# Reading a Predicted Interface: A Minibinder Against PqqD

The target is coenzyme PQQ synthesis protein D (PqqD) from Actinomycetes, a small protein involved in making the cofactor PQQ. The binder is a 93-residue minibinder. Both the structures and the binding outcomes here are computed, not measured, so any of them may be mistaken.

Target sequence: MTFALSPDVSITDVGDGMVLLDERGGRYFQLNETGALVLRRVLAGVAVDAVVAELRDRHPDAAGRVADDVSGIIDSLCAAEVVVR

Starting binder sequence: MSIIEEIIEESKELKKAFKDTEYIIKDNPLFAIIETDKGLSKKQRKKMKKFLKRLKILKAYKKLKKELDEEVDEEVEEIIEIVEKAIEEVLEQ

Backbone model:
């Protein structure tokens, strides 16, 4: 599955996270470090299963929730039309 | 007025422009998405876009200097710090 950033959305790294600004809809989003990692990886073409594996290694205490949390952030960004599949 | 003093004043104006903005927070143990409740006004977008563009250019410059094994001016580092803090503080109300 391939993900791309919507044409009118810009990404800016801010601190350890990122800001997304949608010029068309005027929407503004800020992602923390973990959310930014997910978005960077999927936009770079990394398979979602590989992103989940990476986050499980980084957060062993939350490993059981990682797959659902990753799907949730991707679904939220797609629903907001910031990311297209 | 120095460039740093100008950026500090612009940071105050950015915070004022976002003062009454409401946010929706979607979080869990691993991540948070903070989204404005309503779309930004044209003025808010213009001000934030200026800060984001400045930050992007400065970070690209810093990355280039690092690749060339050159030091980054302390003033550039300070500007990056001020700009990032201003952007992050917009959400802290």
């Amino acid at each position: 599955m391939t993900f791309a950033l919507s044409p009118d959305v810009s990404i800016t790294d801010v601190g350890d996270g990122m800001v997304l600004l949608d010029e068309r809809g005027g929407r503004y989003f800020q992602l923390n470090e973990t959310g930014a990692l997910v978005l960077r990886r999927v936009l770079a073409g990394v398979a979602v299963d590989a992103v989940v594996a990476e986050l499980r290694d980084r957060h062993p205490d939350a490993a059981g929730r990682v797959a659902d949390d990753v799907s949730g952030i991707i679904d939220s960004l797609c629903a907001a039309e910031v990311v297209v599949r | 007025m120095s460039i740093i003093e100008e950026i500090i004043e612009e940071s105050k104006e950015l915070k004022k422009a976002f003062k009454d903005t409401e946010y929706i927070i979607k979080d869990n143990p691993l991540f948070a998405i903070i989204e404005t409740d309503k779309g930004l006004s044209k003025k808010q977008r213009k001000k934030m876009k200026k800060f984001l563009k400045r930050l992007k250019i400065l970070k690209a410059y810093k990355k280039l200097k690092k690749e060339l094994d050159e030091e980054v001016d302390e003033e550039v580092e300070e500007i990056i710090e001020i700009v990032e803090k201003a952007i992050e503080e917009v959400l802290e109300q």

The target site combines strand residues (S10 to V14, V19, L21, G26 to L31) with helix residues, among them T34, A62, R65, V66, D69, I73 and L77. The binder meets it with a loop (N28 to F31), a strand (A32 to T36) that pairs with the target's Y28 to N32 stretch, a turn at G39 and L40, and two helices. In the starting model, F31 touches the target's T34, D69 and I73, while L30 reaches H59, A62 and V66. K49 forms a salt bridge with E23.

Each candidate below is built on the current lead, beginning with the starting design.

## 1. N28S, P29D and F31N

Q: Three neighbouring loop residues change together. How does the candidate compare with the current lead?

A: It scores far below the lead, which stays. N28 had touched D69, P29 had touched R65, and F31 had touched T34, D69 and I73. The new model gives no reliable placement, so no replacement contacts can be read. Losing the large aromatic F31 may matter, but the three mutations are not separated.

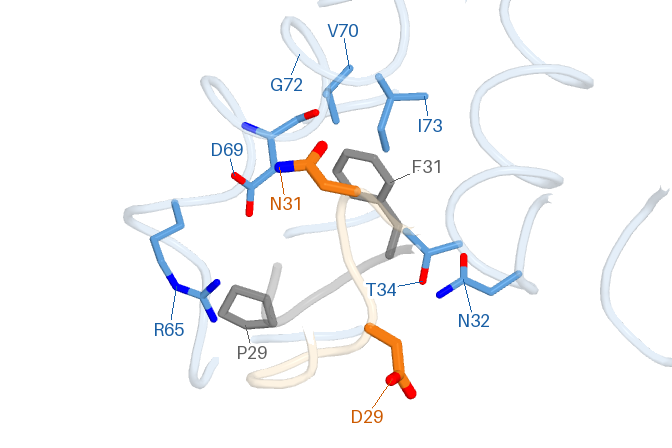
Close-up of F31N and P29D, old side chains gray and new ones orange, with target residues N32, T34, R65, D69, V70, G72 and I73 in blue. Each close-up shows one of several predicted models, with close polar atoms joined by dashes; the text counts only contacts that most of the models share.

## 2. I34Y and L91Y

Q: Two aliphatic residues, one in the strand and one near the end of the last helix, become tyrosine. What follows?

A: Predicted stability is essentially unchanged, and the lead stays. Y34 keeps the backbone pairing with Q30 and adds side-chain contact there; Y91 keeps Q30 and adds Y28. Elsewhere, L55 loses T12. The extra aromatic contact probably brings little net gain.

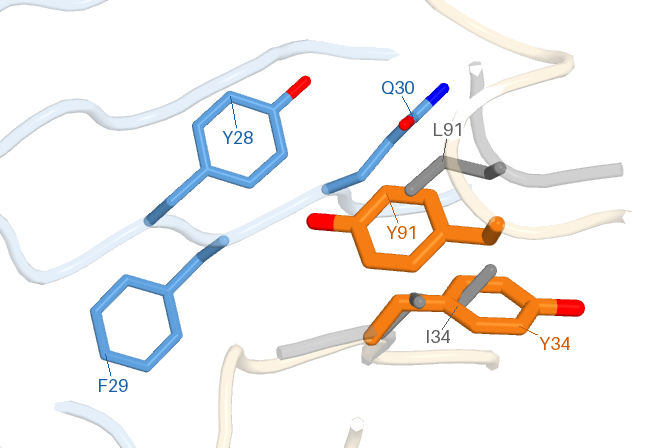
Close-up of I34Y and L91Y with target residues Y28, F29 and Q30.

## 3. I33L and G39P

Q: One mutation reshapes a strand side chain, and the other puts proline in the turn. Do they help?

A: The pair is predicted to stabilize the complex by a large margin, and both mutations carry forward in the new lead. I33 touched L31 and I73; L33 touches those plus F29, S76 and L77. P39 makes firmer contact with G26 than G39 did. A wider nonpolar contact at 33 plausibly contributes, though the proline's share is unknown.

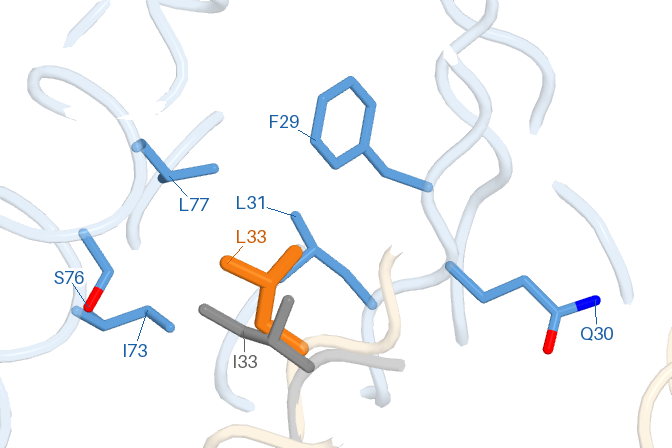
Close-up of I33L with target residues F29, Q30, L31, I73, S76 and L77.

## 4. K26Y, E35Q and E84I

Q: Three charged residues, two in strands and one in the last helix, lose their charge. What is the effect?

A: This candidate is expected to reduce affinity, so the lead stays. E84 had touched V14 and its side chain had bonded to the backbone of G15; I84 keeps only slight contact with both. Q35 still touches F29, and Y26 gains nothing over K26's slight contact with S76. Isoleucine cannot replace the lost hydrogen bond, a likely part of the cost.

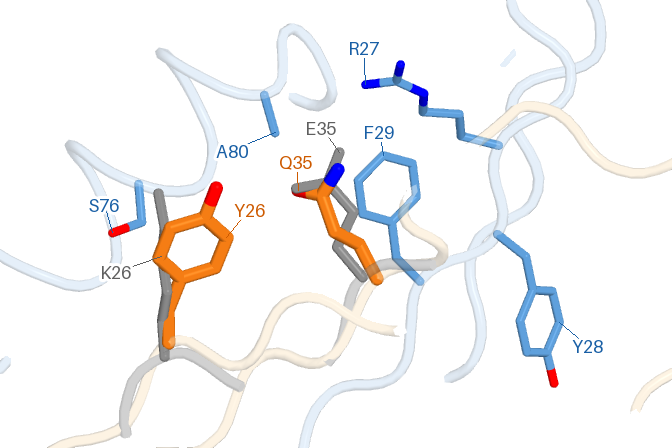
Close-up of E35Q and K26Y with target residues R27, Y28, F29, S76 and A80.

## 5. P29D, P39G and V76I

Q: An acid enters the loop, the turn returns to glycine, and a helix residue away from the target grows slightly. Better or worse?

A: The candidate scores below the lead, which stays. D29 keeps contact with R65 and adds a salt bridge to it, although it also sits near the like-charged D69. G39 has only slight contact with G25 and G26, where P39 had touched G26 more firmly. Position 76 has no steady target contact either way. The smaller glycine may account for some of the loss.

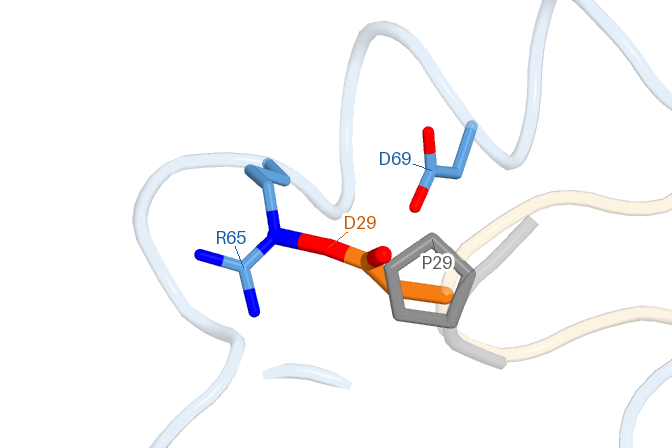
Close-up of P29D with target residues R65 and D69.

## 6. E35K and K59R

Q: A strand acid becomes a base, and a helix lysine becomes arginine. How does the candidate fare?

A: It is predicted to destabilize the complex, and the lead stays. K35 still touches F29. R59 keeps the side-chain bond to the backbone of D13 and adds one to G15, yet I87 loses its backbone bond to Q30. The reversed charge at 35 is one possible cause, but the contacts do not settle it.

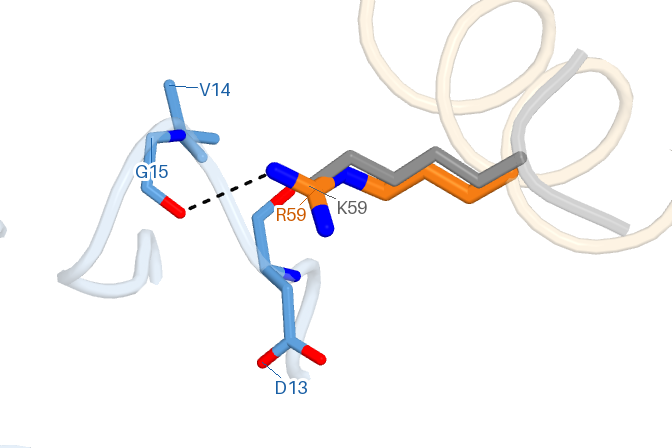
Close-up of K59R with target residues D13, V14 and G15.

## 7. P39T, L52Y and E88Q

Q: The turn proline becomes threonine, a helix leucine becomes tyrosine, and a helix acid becomes its amide. What happens?

A: Affinity is expected to fall sharply; the lead stays. Y52 looks richer on paper, with hydrogen bonds to S10, I11 and T12 and contact with L21 and Y28 beyond L52's T12 and V19. T39, however, loses G26, and nearby L55 loses V14. Q88 still touches V14. The bulkier, more polar Y52 may disturb its surroundings, but this is uncertain.

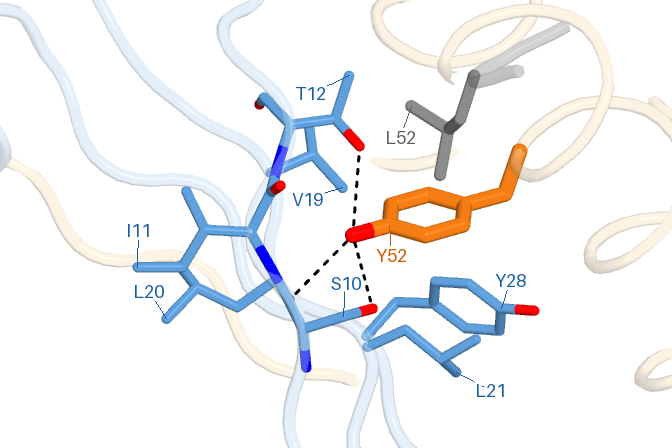
Close-up of L52Y with target residues S10, I11, T12, V19, L20, L21 and Y28.

## 8. L30S, A32T and L40M

Q: A loop leucine becomes serine, a strand alanine becomes threonine, and a turn leucine becomes methionine. Is this an improvement?

A: No: the candidate scores far below the lead, which stays. L30 had touched H59, A62 and V66; S30 loses all three, along with a backbone bond to N32, and turns to D69 instead. T32 keeps A32's contacts with N32, and M40 adds L21 to Y28. A small polar serine is a poor substitute beside nonpolar A62 and V66, the likeliest weakness here.

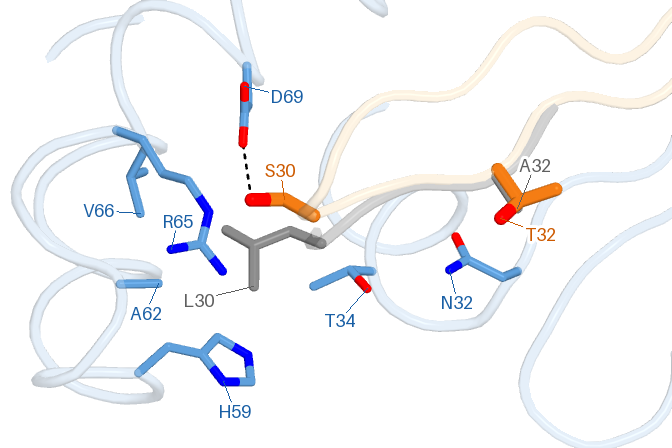
Close-up of L30S and A32T with target residues N32, T34, H59, A62, R65, V66 and D69.

## 9. A32L, L33F and P39G

Q: Two strand side chains grow while the turn returns to glycine. What is the result?

A: The candidate is predicted to destabilize the complex, and the lead stays. F33 reaches the same five residues as L33, and L32 keeps A32's contacts with N32. The visible loss is at 39, where glycine makes only slight contact. Phenylalanine's extra bulk could also be a strain, but the contacts cannot show it.

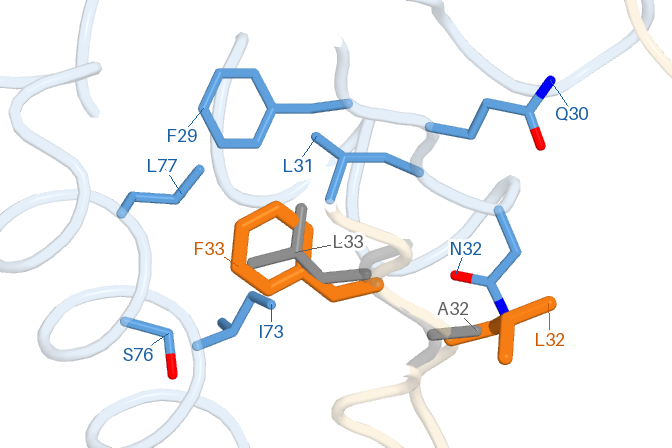
Close-up of L33F and A32L with target residues F29, Q30, L31, N32, I73, S76 and L77.

## 10. P39H and E88M

Q: Histidine replaces the turn proline, and methionine replaces a helix acid. Does the candidate gain?

A: It falls far below the lead, which stays. H39 exchanges P39's contact with G26 for contact with G25 and a side-chain bond to its backbone. M88 touches V14 as E88 did, while I87 loses its backbone bond to Q30. These modest changes do not explain so large a drop.

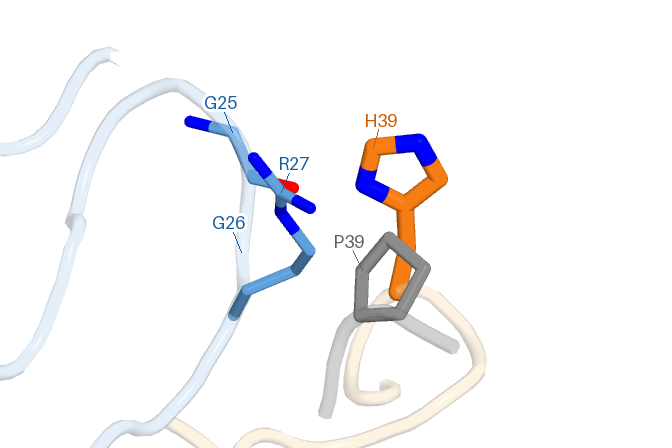
Close-up of P39H with target residues G25, G26 and R27.

## 11. N28D and K56F

Q: A loop asparagine becomes an acid, and a helix lysine becomes phenylalanine. What should we expect?

A: Affinity is expected to be reduced, so the lead stays. N28 had touched D69; D28 places a like charge near it. K56 had touched T12 and bonded to the backbone of I11 through its side chain; F56 loses that bond and keeps only slight contact with T12. Charge repulsion and the missing bond are both plausible causes.

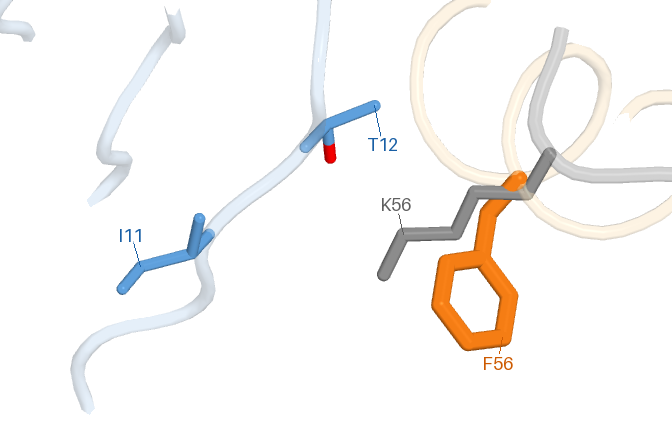
Close-up of K56F with target residues I11 and T12.

## 12. N28S, P29D and I34V

Q: Two loop mutations combine with a slightly smaller strand residue. Where does this land?

A: The candidate scores above the lead and replaces it, so all three mutations carry forward. S28 still touches D69, D29 adds a salt bridge to R65 despite nearby D69, and V34 keeps the backbone pairing with Q30. Opposite charges at D29 and R65 offer a likely reason, though the trio is not separated. As S28 and D29 are tolerated here, F31N becomes the stronger suspect in candidate 1.

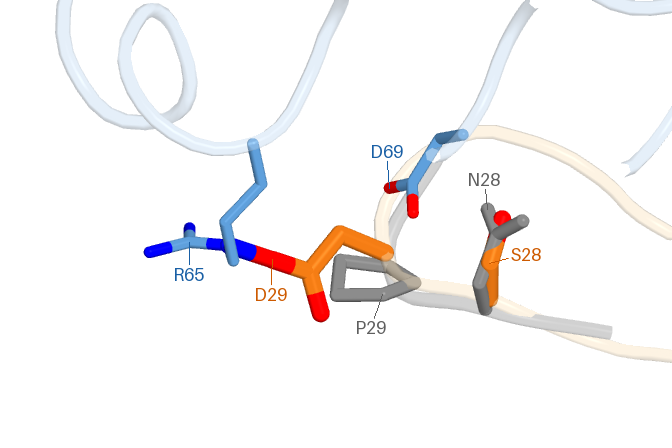
Close-up of P29D and N28S with target residues R65 and D69.

## 13. L33A, K59R and E84M

Q: A strand leucine shrinks to alanine, and two helix residues change. Does the complex hold?

A: The candidate is predicted to destabilize it severely, and the lead stays. L33 had touched F29, L31, I73 and L77; K59 and E84 had bonded to the backbones of D13 and G15. The binder's placement is now too uncertain to compare. Alanine's small side chain would fill less of the nonpolar site, a probable but unisolated cause.

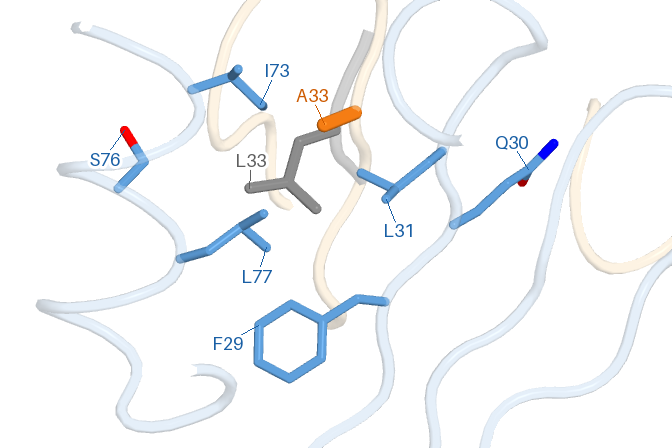
Close-up of L33A with target residues F29, Q30, L31, I73, S76 and L77.

## 14. F31R, L33F and K59M

Q: The loop aromatic becomes a base, the strand leucine becomes aromatic, and a helix lysine becomes methionine. What is the outcome?

A: This candidate scores far below the lead, which stays. F31 had touched T34, G35, V38, L55, D69, V70 and I73; R31 holds none steadily. F33 trades I73 for S76, M59 loses the bond to D13, and D29 loses its salt bridge with R65. A charged side chain suits this largely nonpolar pocket poorly, the most likely of several causes.

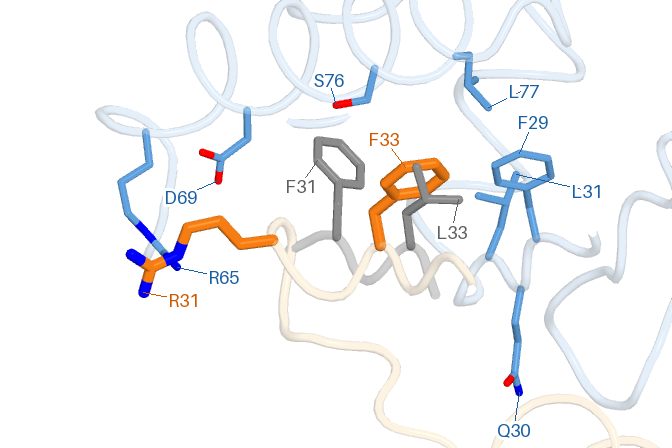
Close-up of L33F and F31R with target residues F29, Q30, L31, R65, D69, S76 and L77.

## 15. S28R and V90N

Q: Arginine replaces a loop serine, and asparagine replaces a valine in the last helix. Is this favorable?

A: Affinity is expected to drop steeply, and the lead stays. R28 still touches D69 and adds G72 and I73, while N90 loses V90's slight contact with Y28 and Q30. An opposite charge near D69 might look helpful, yet the result is poor, and the contacts do not say why.

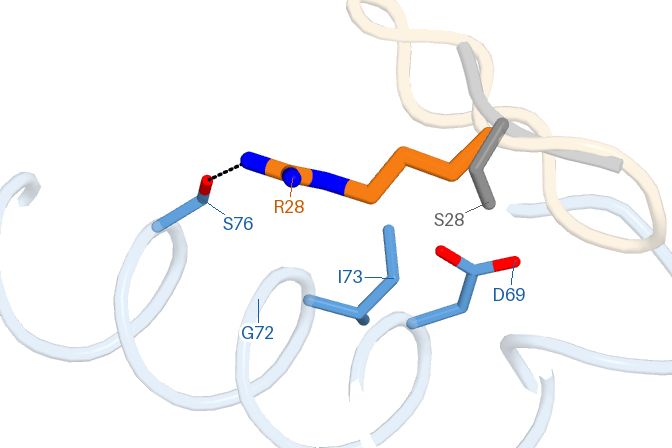
Close-up of S28R with target residues D69, G72, I73 and S76.

## 16. L55A, E84S and L91K

Q: Three residues across two helices and the final loop change, two becoming smaller and one charged. How does the candidate do?

A: It is predicted to destabilize the complex strongly; the lead stays. L55 had touched V14, E84 had touched V14 and bonded to G15's backbone, and L91 had touched Y28 and Q30. No dependable model remains to show what replaces them. Reduced nonpolar contact is a reasonable guess, shared among the mutations.

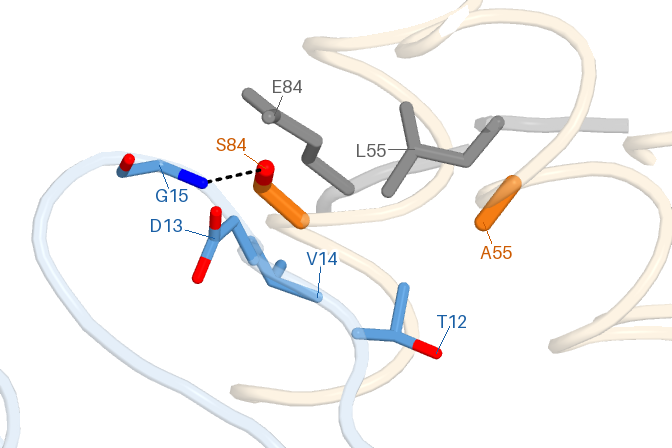
Close-up of E84S and L55A with target residues T12, D13, V14 and G15.

## 17. M48K and L52I

Q: A helix methionine becomes lysine, and a nearby leucine becomes isoleucine. What changes?

A: The candidate lands far below the lead, which stays. K48 still touches Y28, and I52 keeps T12 and V19 while adding Y28. Farther away, S28 loses D69, L33 loses L77 and P39 loses G26. Placing a charge at 48 may be unfavorable, but the local contacts do not account for the size of the loss.

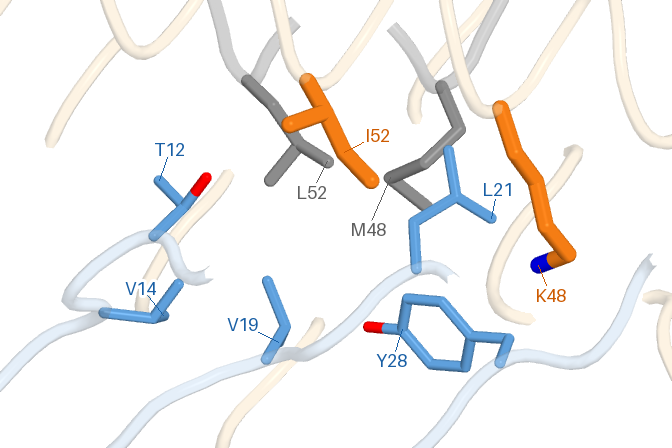
Close-up of L52I and M48K with target residues T12, V14, V19, L21 and Y28.

## 18. L33M and L52M

Q: Two leucines, one in the strand and one in a helix, become methionine. Does it matter?

A: Hardly: the candidate scores about level with the lead, which stays. M33 keeps F29 and L31 but loses I73 and L77. M52 keeps T12 and V19 and adds S10, I11 and L21. Both replacements remain nonpolar, so gains at one position may offset losses at the other.

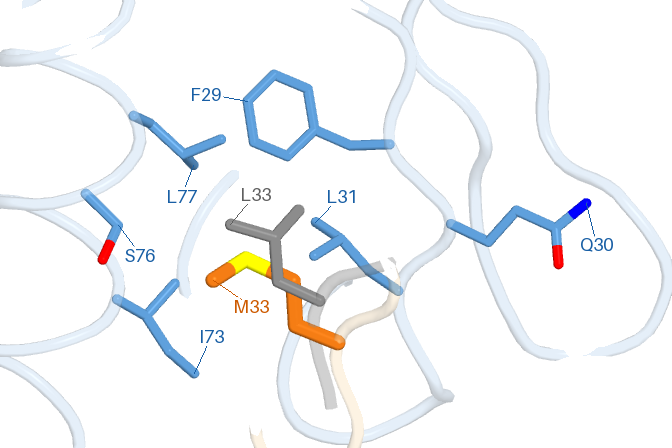
Close-up of L33M with target residues F29, Q30, L31, I73, S76 and L77.

## The final design

The best design overall is the lead from candidate 12, carrying N28S, P29D, I33L, I34V and G39P. It is predicted to bind far better than the starting design.

Final binder sequence: MSIIEEIIEESKELKKAFKDTEYIIKDSDLFALVETDKPLSKKQRKKMKKFLKRLKILKAYKKLKKELDEEVDEEVEEIIEIVEKAIEEVLEQ

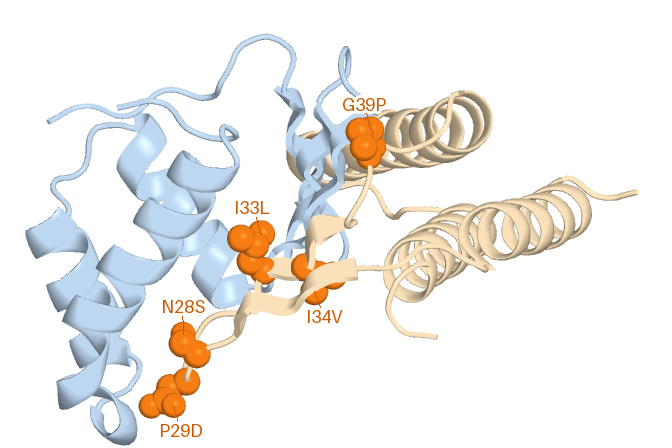
The whole final complex, target pale blue and binder pale orange, with the side chains that differ from the start as orange spheres.

## What this target wants from a binder

The predictions favor a nonpolar core at binder positions 30, 31 and 33. Position 31 appears to need a large aromatic: F31 spans T34 to I73, and both polar replacements came with large losses. Leucine suits 30, beside A62. At 33, leucine came with a large gain and methionine held level in a pair, while alanine and phenylalanine appeared only in losing candidates.

Around this core, charge needs care. An acid at 29 can pair with R65, and it appears in the final design, though also in losing combinations. At 28, near D69, small polar serine is the best supported choice; aspartate and arginine both accompanied losses. The strand's backbone pairing with Y28, Q30 and N32 should be kept, and 34 tolerates different nonpolar side chains and tyrosine.

Proline is favored at 39, since glycine, threonine and histidine all came in losing candidates, always with other mutations. On the helices, nonpolar residues suit 52 and 55, although isoleucine at 52 sat in a losing pair. K56, K59 and E84 can bond to the target's backbone near I11, D13 and G15, and no replacement at these positions accompanied a gain. What to avoid, above all, is polarity or charge in the nonpolar core, and trusting a longer contact list by itself: Y52 and R28 both added contacts in candidates that scored far lower.